# A nanobody against a bacterial Lcl C-terminal domain

The target was a bacterial Lcl C-terminal domain-containing protein.

Target sequence: MSSTDTLQQIRFTQTHGGVLTVIDATTGLEWSAQPVARNVSHQDAAIACAGLQLGGHHDWRLPTRQELLSLVDLTRHAPAIDTDAFPNFPSQWFWTSDLCAWSPASAWGVYFGSGDVYDLPRDGGGFALAVRRAGQ

Starting nanobody, numbered sequentially along the chain: QVKLEESGGGLVQAGGSLRLSCAASGSIFSIFVMGWFRQAPGKEREFVADILLRDGKTYYADSVKGRFTIYRDNYKNTVYLQMNSLKPEDTAVYYCNAKTWPGAEDYWGQGTQVTVSS

In silico complex, binder last:
């Protein structure tokens, strides 16, 4: 490695051998390393995150649109995320906690194949990734 | 349920062209992404190209940019992969993939062999 590489901060730190959570130093957020729900309604996605006790923490939640977009890596595709930090991450729709202001039956989702965002009917199926503030 | 039927594979000399087709049938209105993956012997399946059907955005693996083009025909529920300037390293089984929403599912075709000889 060059001398300049020794000055760079490591963005993602995997916990428990990379099997439980990922800490993002850029945002101060901690993420589940894997989806916590697959192909569920928006409500069930939120419930799955809220009930999670991963890493002994009880403050997991569905991420906001802004938080989830912070994981999007537009230099990658299918999936558009750092797969060294999030191994086997599915190229699928992930729910955010943000409701669509002009379509209240919809919530915003991020497609991790491309990093694109769409409003999706809340009774449809999507994946859930859980987030919390790191160090709490 | 979605069914995918690939066609257009075959043997071609290096520098040649092929066009793959993937026709979707069944619950086609739920399809939001269609694309192509390929798998060479002894290697993992890799992304080639896809198209997001809602807005027509296309994406390509770096190894195929400028040589391959994905496009759709909405009237036939068919996606095409035009493969130009083919190289021996493009030799693989090419699989069509469709992703649905709602009911976020992945559907795969049976694959079509592409063999590029020097």
């Amino acid at each position: 490695m060059s001398s300049t590489d020794t000055l760079q901060q490591i963005r993602f730190t995997q916990t428990h051998g990379g099997v439980l959570t990922v800490i993002d130093a850029t945002t101060g957020l901690e993420w589940s390393a894997q989806p916590v729900a697959r192909n569920v309604s928006h409500q069930d996605a939120a419930i799955a995150c809220a009930g999670l006790q991963l890493g002994g923490h009880h403050d997991w939640r569905l991420p906001t649109r802004q938080e989830l977009l912070s994981l999007v890596d537009l230099t990658r595709h299918a999936p558009a995320i750092d797969t060294d930090a999030f191994p086997n991450f599915p190229s699928q729709w992930f729910w955010t906690s943000d409701l669509c202001a002009w379509s209240p039956a919809s919530a915003w989702g991020v497609y991790f194949g491309s990093g694109d965002v769409y409003d999706l009917p809340r009774d449809g199926g999507g994946f859930a990734l859980a987030v919390r503030r790191a160090g709490q | 349920q979605v069914k995918l039927e690939e066609s257009g594979g075959g043997l071609v000399q290096a520098g040649g062209s092929l066009r793959l087709s993937c026709a979707a049938s069944g619950s086609i209105f739920s399809i939001f992404v269609m694309g192509w993956f390929r798998q060479a012997p002894g290697k993992e399946r890799e992304f080639v190209a896809d198209i997001l059907l809602r807005d027509g955005k296309t994406y390509y693996a770096d190894s195929v940019k400028g040589r391959f083009t994905i496009y759709r025909d909405n009237y036939k529920n068919t996606v095409y992969l035009q493969m130009n300037s083919l190289k021996p390293e493009d030799t693989a089984v090419y699989y069509c993939n469709a992703k649905t929403w709602p009911g976020a599912e992945d559907y795969w075709g049976q694959g079509t062999q592409v063999t590029v000889s020097s």

All structures and binding outcomes here are computed predictions, and none has experimental support.

## The CDR3 loop and its CDR2 neighbour

The first change was P102A, in the binder's CDR3. Of the starting design and this variant, neither was predicted to be the better binder, so the starting design remained the incumbent. Pro102 had rested against target Gly124, whereas alanine only grazed Gly124 and Gly125. Elsewhere, binder Trp101 gained a backbone hydrogen bond with target Gly125, and binder Glu105 a salt bridge with target Arg38. Against this, Trp101 lost its packing on target Trp93, and binder Asp50 its packing on target His77. The proline ring appeared dispensable.

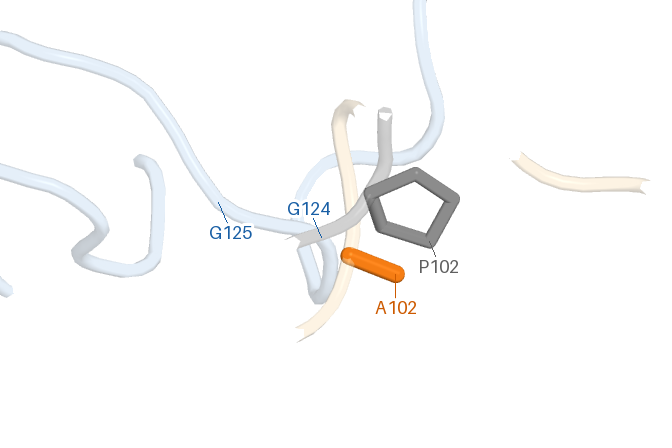
P102A beside target Gly124 and Gly125, with the old side chain in gray, the new one in orange and target residues in blue. Here and below, any dashes link polar atoms that lie close in one sampled model; the discussion ignores those that don't recur across predictions.

For Y59I, in CDR2, the predicted interface was far worse than the incumbent's. Binder Tyr59 had lain against target His77 and Ser114, but isoleucine reached only Ser114. Binder Asp50 also lost both its hydrogen bond and its packing with His77. A flat aromatic ring can cover a histidine in a way that a shorter, branched side chain cannot, and Tyr59 probably helped hold this whole group of contacts together.

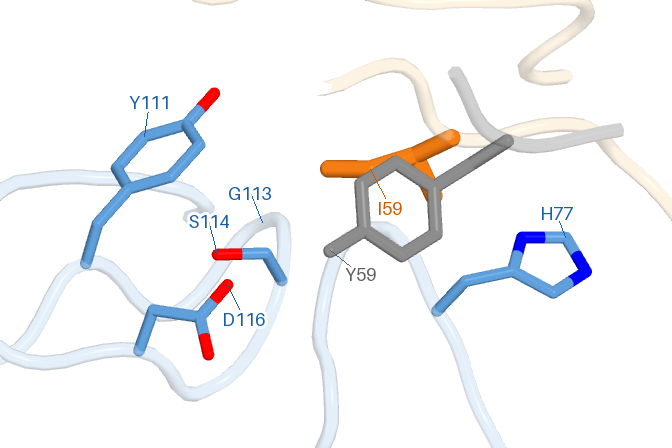
Y59I with target His77, Tyr111, Gly113, Ser114 and Asp116.

The next variant carried W101I/P102N, and the model estimated that binding was essentially unchanged. Binder Trp101 had spread across target Trp93, Trp95, Leu120, Pro121, Gly124 and Gly125. Isoleucine kept only Leu120, while Asn102 merely brushed the two target glycines. The contacts did not explain why so much packing could be shed without penalty, and the incumbent stayed.

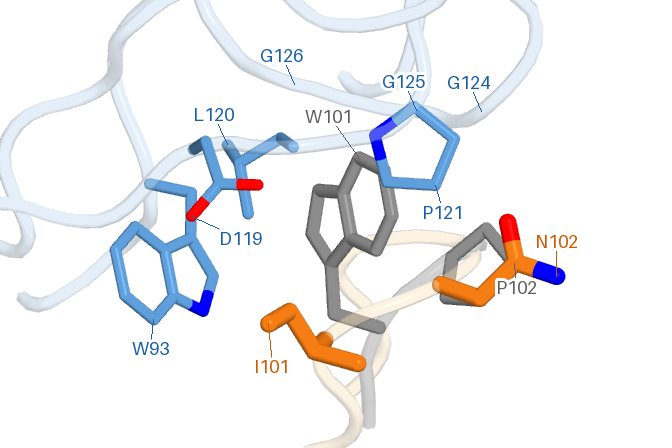
W101I/P102N with target Trp93, Asp119, Leu120, Pro121, Gly124, Gly125 and Gly126.

With W101Y alone, predicted binding was unaffected. The smaller ring still lay against target Trp93, Leu120 and Pro121, but gave up Trp95, Gly124 and Gly125. Together with the preceding variant, this suggested that the tryptophan contributed less than its broad footprint implied. It was nevertheless retained, since tyrosine offered no advantage.

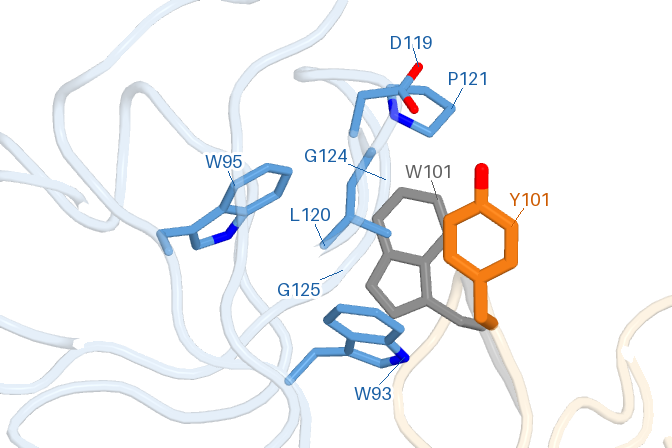
W101Y with target Trp93, Trp95, Asp119, Leu120, Pro121, Gly124 and Gly125.

The computed verdict on D55R/W101Y was no change, and neither substitution was kept. Tyr101 made the same contacts as before. In CDR2, binder Asp55 had sat close to target Asp116, a potentially repulsive pairing of negative charges. Arginine removed that pairing but found no lasting partner on the target. Since W101Y had been neutral by itself, the charge reversal seemed neutral too, perhaps because water screened the two aspartates.

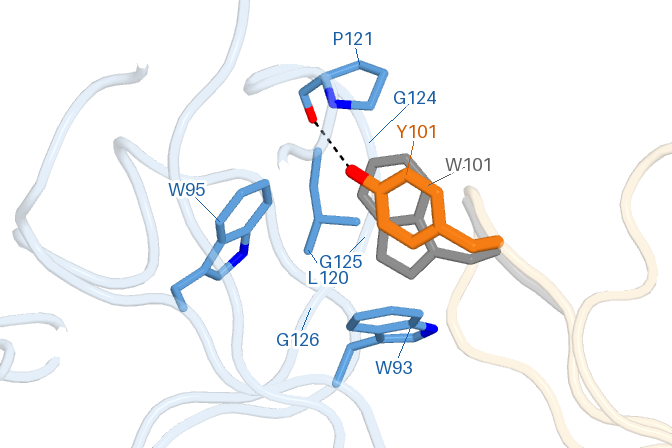
The W101Y change with target Trp93, Trp95, Leu120, Pro121, Gly124, Gly125 and Gly126.

## Contacts along CDR2 and the far end of CDR3

Between the R54N/D106K variant and the incumbent, the incumbent was by far the better predicted binder. Binder Arg54 had leaned on target Tyr118, and binder Asp106 had formed a hydrogen bond with target Gln92. The variant could not be placed reliably on the target, so its contacts were unknown. Asparagine lacks arginine's reach, and lysine cannot accept a hydrogen bond through its side chain as aspartate does. Either change could have been responsible.

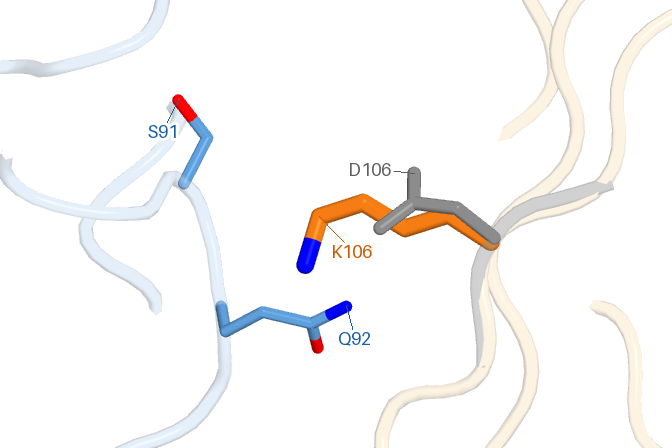
D106K near target Ser91 and Gln92, with the variant laid onto the earlier design's pose.

The interface of D55V/A104Y was likewise expected to be far poorer than the incumbent's. Binder Ala104 had packed against target Phe127 while its backbone bonded to target Asn39. No dependable binding arrangement emerged for the variant. A tyrosine might have crowded this close approach, and position 55 had already tolerated the loss of its aspartate. Valine was never tested there alone, however, so the cause remained uncertain.

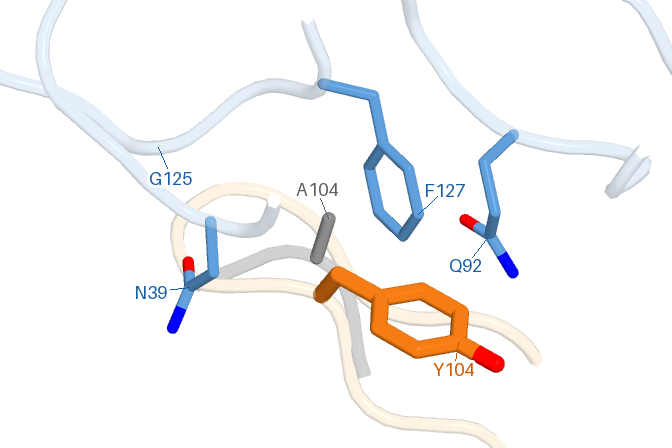
A104Y with target Asn39, Gln92, Gly125 and Phe127.

For D50Y/D106N, the model estimated that binding was greatly diminished. The incumbent used binder Asp50 to hydrogen-bond to and pack against target His77, and Asp106 to bond to target Gln92. The variant's position on the target was unresolved. Tyrosine would bring a large ring to a histidine already contacted by binder Phe47 and Tyr59, which made crowding plausible. Asparagine is a milder substitution, but it removes a charge and could not be cleared of blame.

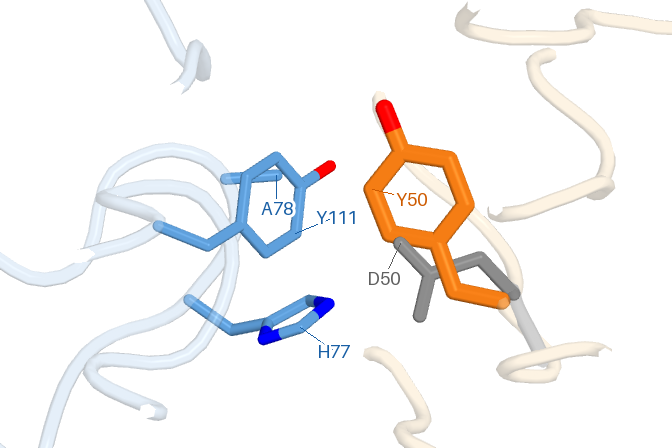
D50Y near target His77, Ala78 and Tyr111, with the variant laid onto the earlier design's pose.

In the case of G103E/D106Y, predicted binding suffered severely. Binder Gly103 had made only glancing contact with target Asn39 and Gly125, and the variant again gave no trustworthy complex. Glutamate added charge to CDR3, while tyrosine replaced the small carboxylate that had bonded to target Gln92. Every variant lacking Asp106 had fared badly, which hinted that this bond mattered, although each had also carried a second change.

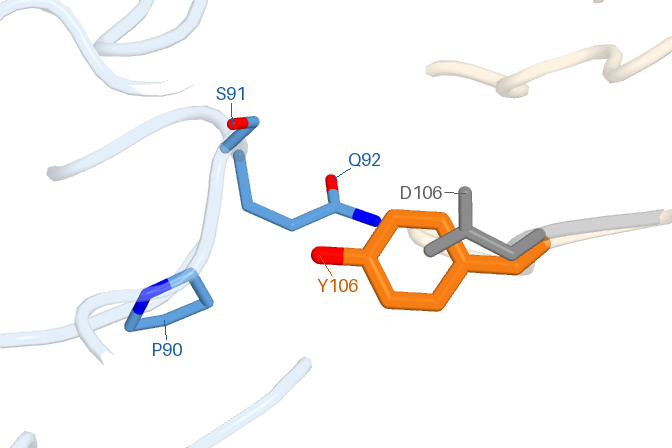
D106Y near target Pro90, Ser91 and Gln92, with the variant laid onto the earlier design's pose.

## CDR1 against target Tyr111

The computed verdict on V33Y was a large loss. Binder Val33 had packed against target Tyr111, as had binder Phe32 and Lys99. With tyrosine in its place, the model could not settle on a bound arrangement. This change was made alone, so the effect belonged to position 33. The likeliest explanation was that valine filled a small space beside the target's ring, where another aromatic ring would not fit.

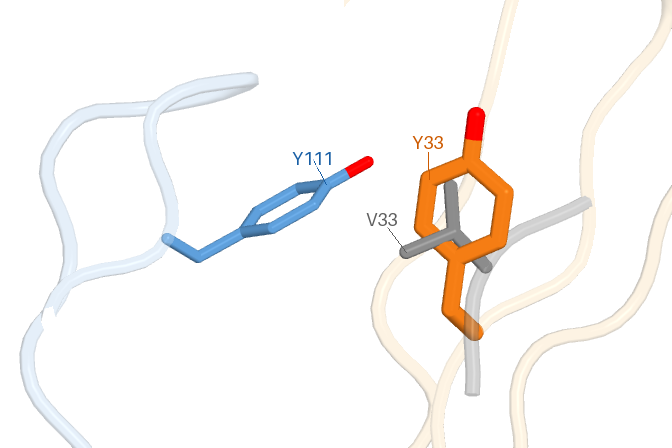
V33Y beside target Tyr111.

Of the V33I/G103L variant and the incumbent, the incumbent was predicted to bind far better. Again there was no reliable complex to inspect. Isoleucine is only one carbon larger than valine, so if it caused the loss, the fit against target Tyr111 was very tight. Leucine at binder position 103 might instead have disturbed the loop where glycine had skimmed target Asn39 and Gly125. The two effects could not be separated.

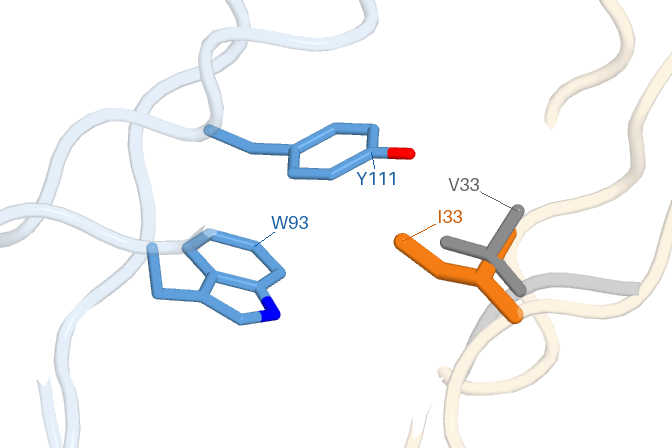
The V33I change with target Trp93 and Tyr111.

## CDR3 between target Asn39 and Asp119

The modelled interface of P102R was about equal to the incumbent's, and the change was not kept. Arginine gave up the proline's packing on target Gly124 and only skirted Gly125. Binder Phe32 gained contact with target Tyr118, while binder Asp50 stopped packing on target His77. With alanine, asparagine and arginine all tolerated, the side chain at position 102 seemed to have little role in recognition.

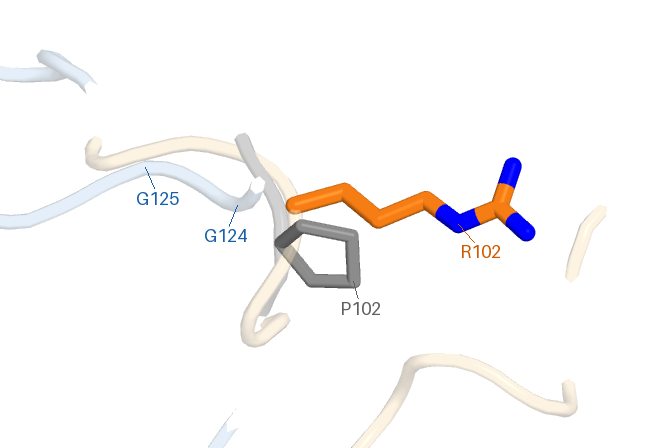
P102R beside target Gly124 and Gly125.

For P102T/E105N, the model estimated that binding was greatly boosted, and this variant became the incumbent. Binder Glu105 had hydrogen-bonded to target Asn39. The shorter, neutral asparagine instead packed against target Asn39 and Phe127 and bonded to the backbone of Gly125. Thr102 made no persistent contact with the target.

The surrounding contacts shifted as well. Binder Trp101 left target Trp93 and gained a backbone hydrogen bond with Gly125, binder Ala104 left Phe127, and binder Phe32 met Tyr118. The earlier indifference of position 102 pointed toward E105N, but neither change was tested alone, and threonine may have helped the loop reseat.

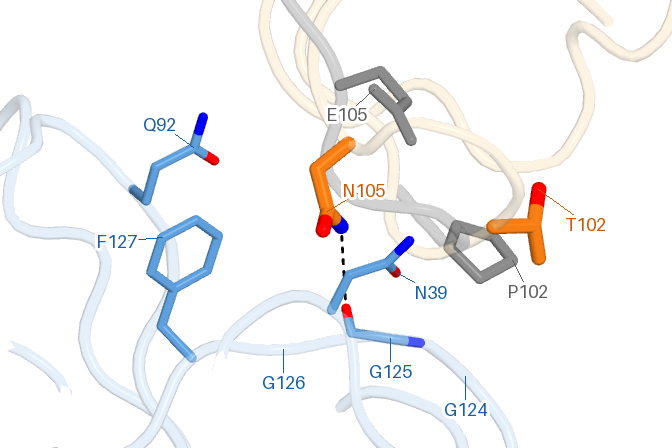
P102T/E105N with target Asn39, Gln92, Gly124, Gly125, Gly126 and Phe127.

With G103H/N105L added to this incumbent, predicted binding improved, and both changes were carried forward. Binder Gly103, whose backbone had by then bonded to target Asn39, became a histidine that packed against that residue. Leu105 kept the packing on Asn39 and formed a backbone hydrogen bond to target Gln92, but lost asparagine's contacts with Phe127 and Gly125.

Nearby, the backbone of binder Thr100 bonded to target Trp93, that of Thr102 paired with Gly125, and Ala104 settled against Trp93. CDR2 gave some ground: Leu52 and Tyr59 lost contacts with target Asp116, and Arg54 lost a salt bridge with target Asp119. The gain plausibly came from a better-seated CDR3 backbone, though it could not be assigned to either change. In this setting, position 103 had room for a large side chain, and position 105 did not need a polar one.

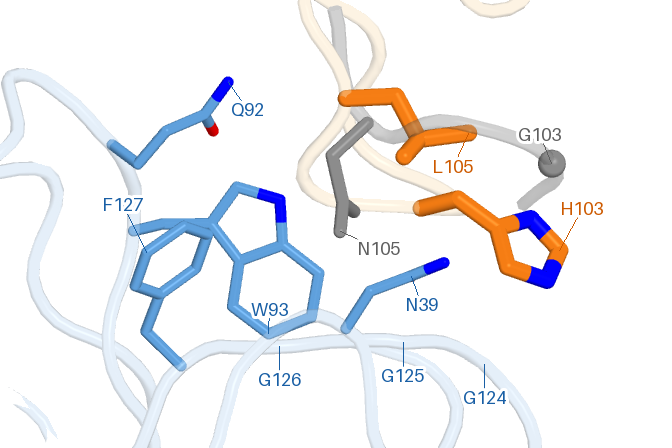
G103H/N105L with target Asn39, Gln92, Trp93, Gly124, Gly125, Gly126 and Phe127.

The computed verdict on W101R was a gain, and the change was kept. In the reseated loop, binder Trp101 had packed only on target Pro121. Arginine laid its long chain against target Leu120 and formed both a salt bridge with Asp119 and a hydrogen bond to that residue's backbone. Binder Arg54 also gained a bond to the backbone of target Val117. Arginine probably succeeded by combining nonpolar contact with a positive charge for Asp119, which the isoleucine and tyrosine tried in the original loop could not supply.

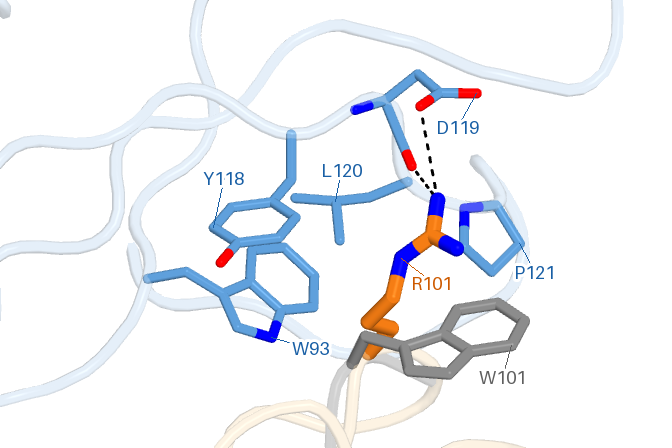
W101R with target Trp93, Tyr118, Asp119, Leu120 and Pro121.

## The assembled interface

This last variant was the best overall. It differed from the start by W101R/P102T/G103H/E105L, all in CDR3, and was predicted to bind far better, through a confidently modelled interface.

Final sequence: QVKLEESGGGLVQAGGSLRLSCAASGSIFSIFVMGWFRQAPGKEREFVADILLRDGKTYYADSVKGRFTIYRDNYKNTVYLQMNSLKPEDTAVYYCNAKTRTHALDYWGQGTQVTVSS

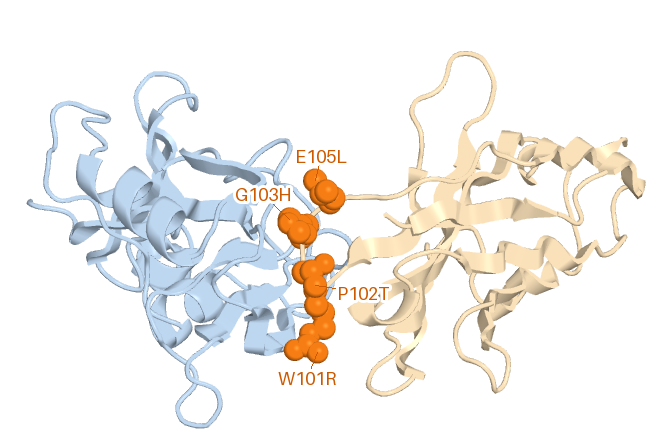
The final complex, with the target in pale blue, the binder in pale orange and the side chains that differ from the start as orange spheres.

Against this target, the predictions favored keeping the aromatic contacts already in place. Target His77 was best served by binder Tyr59 and Asp50, with framework Phe47 alongside. Target Tyr111 suited the compact binder Val33, together with Phe32 and Lys99, while Phe32 and Arg54 covered target Tyr118.

In CDR3, they favored a long, positive side chain at position 101 for target Asp119, and a backbone able to bond with target Gln92, Trp93 and Gly125. The best loop had a small Ala104 against target Gln92, Trp93, Gly126 and Phe127, an uncharged residue at 105 against Asn39, and Asp106 bonded to Gln92. Thr102 and His103 belonged to that loop, although their individual worth was not established, and binder positions 55 and 102 appeared fairly tolerant.

The clearest changes to avoid were isoleucine in place of the ring at binder position 59 and a bulky aromatic at 33. On weaker evidence from paired changes, the predictions also discouraged tyrosine at 50 or 104, isoleucine at 33, glutamate or leucine at 103, and the loss of Arg54 or Asp106.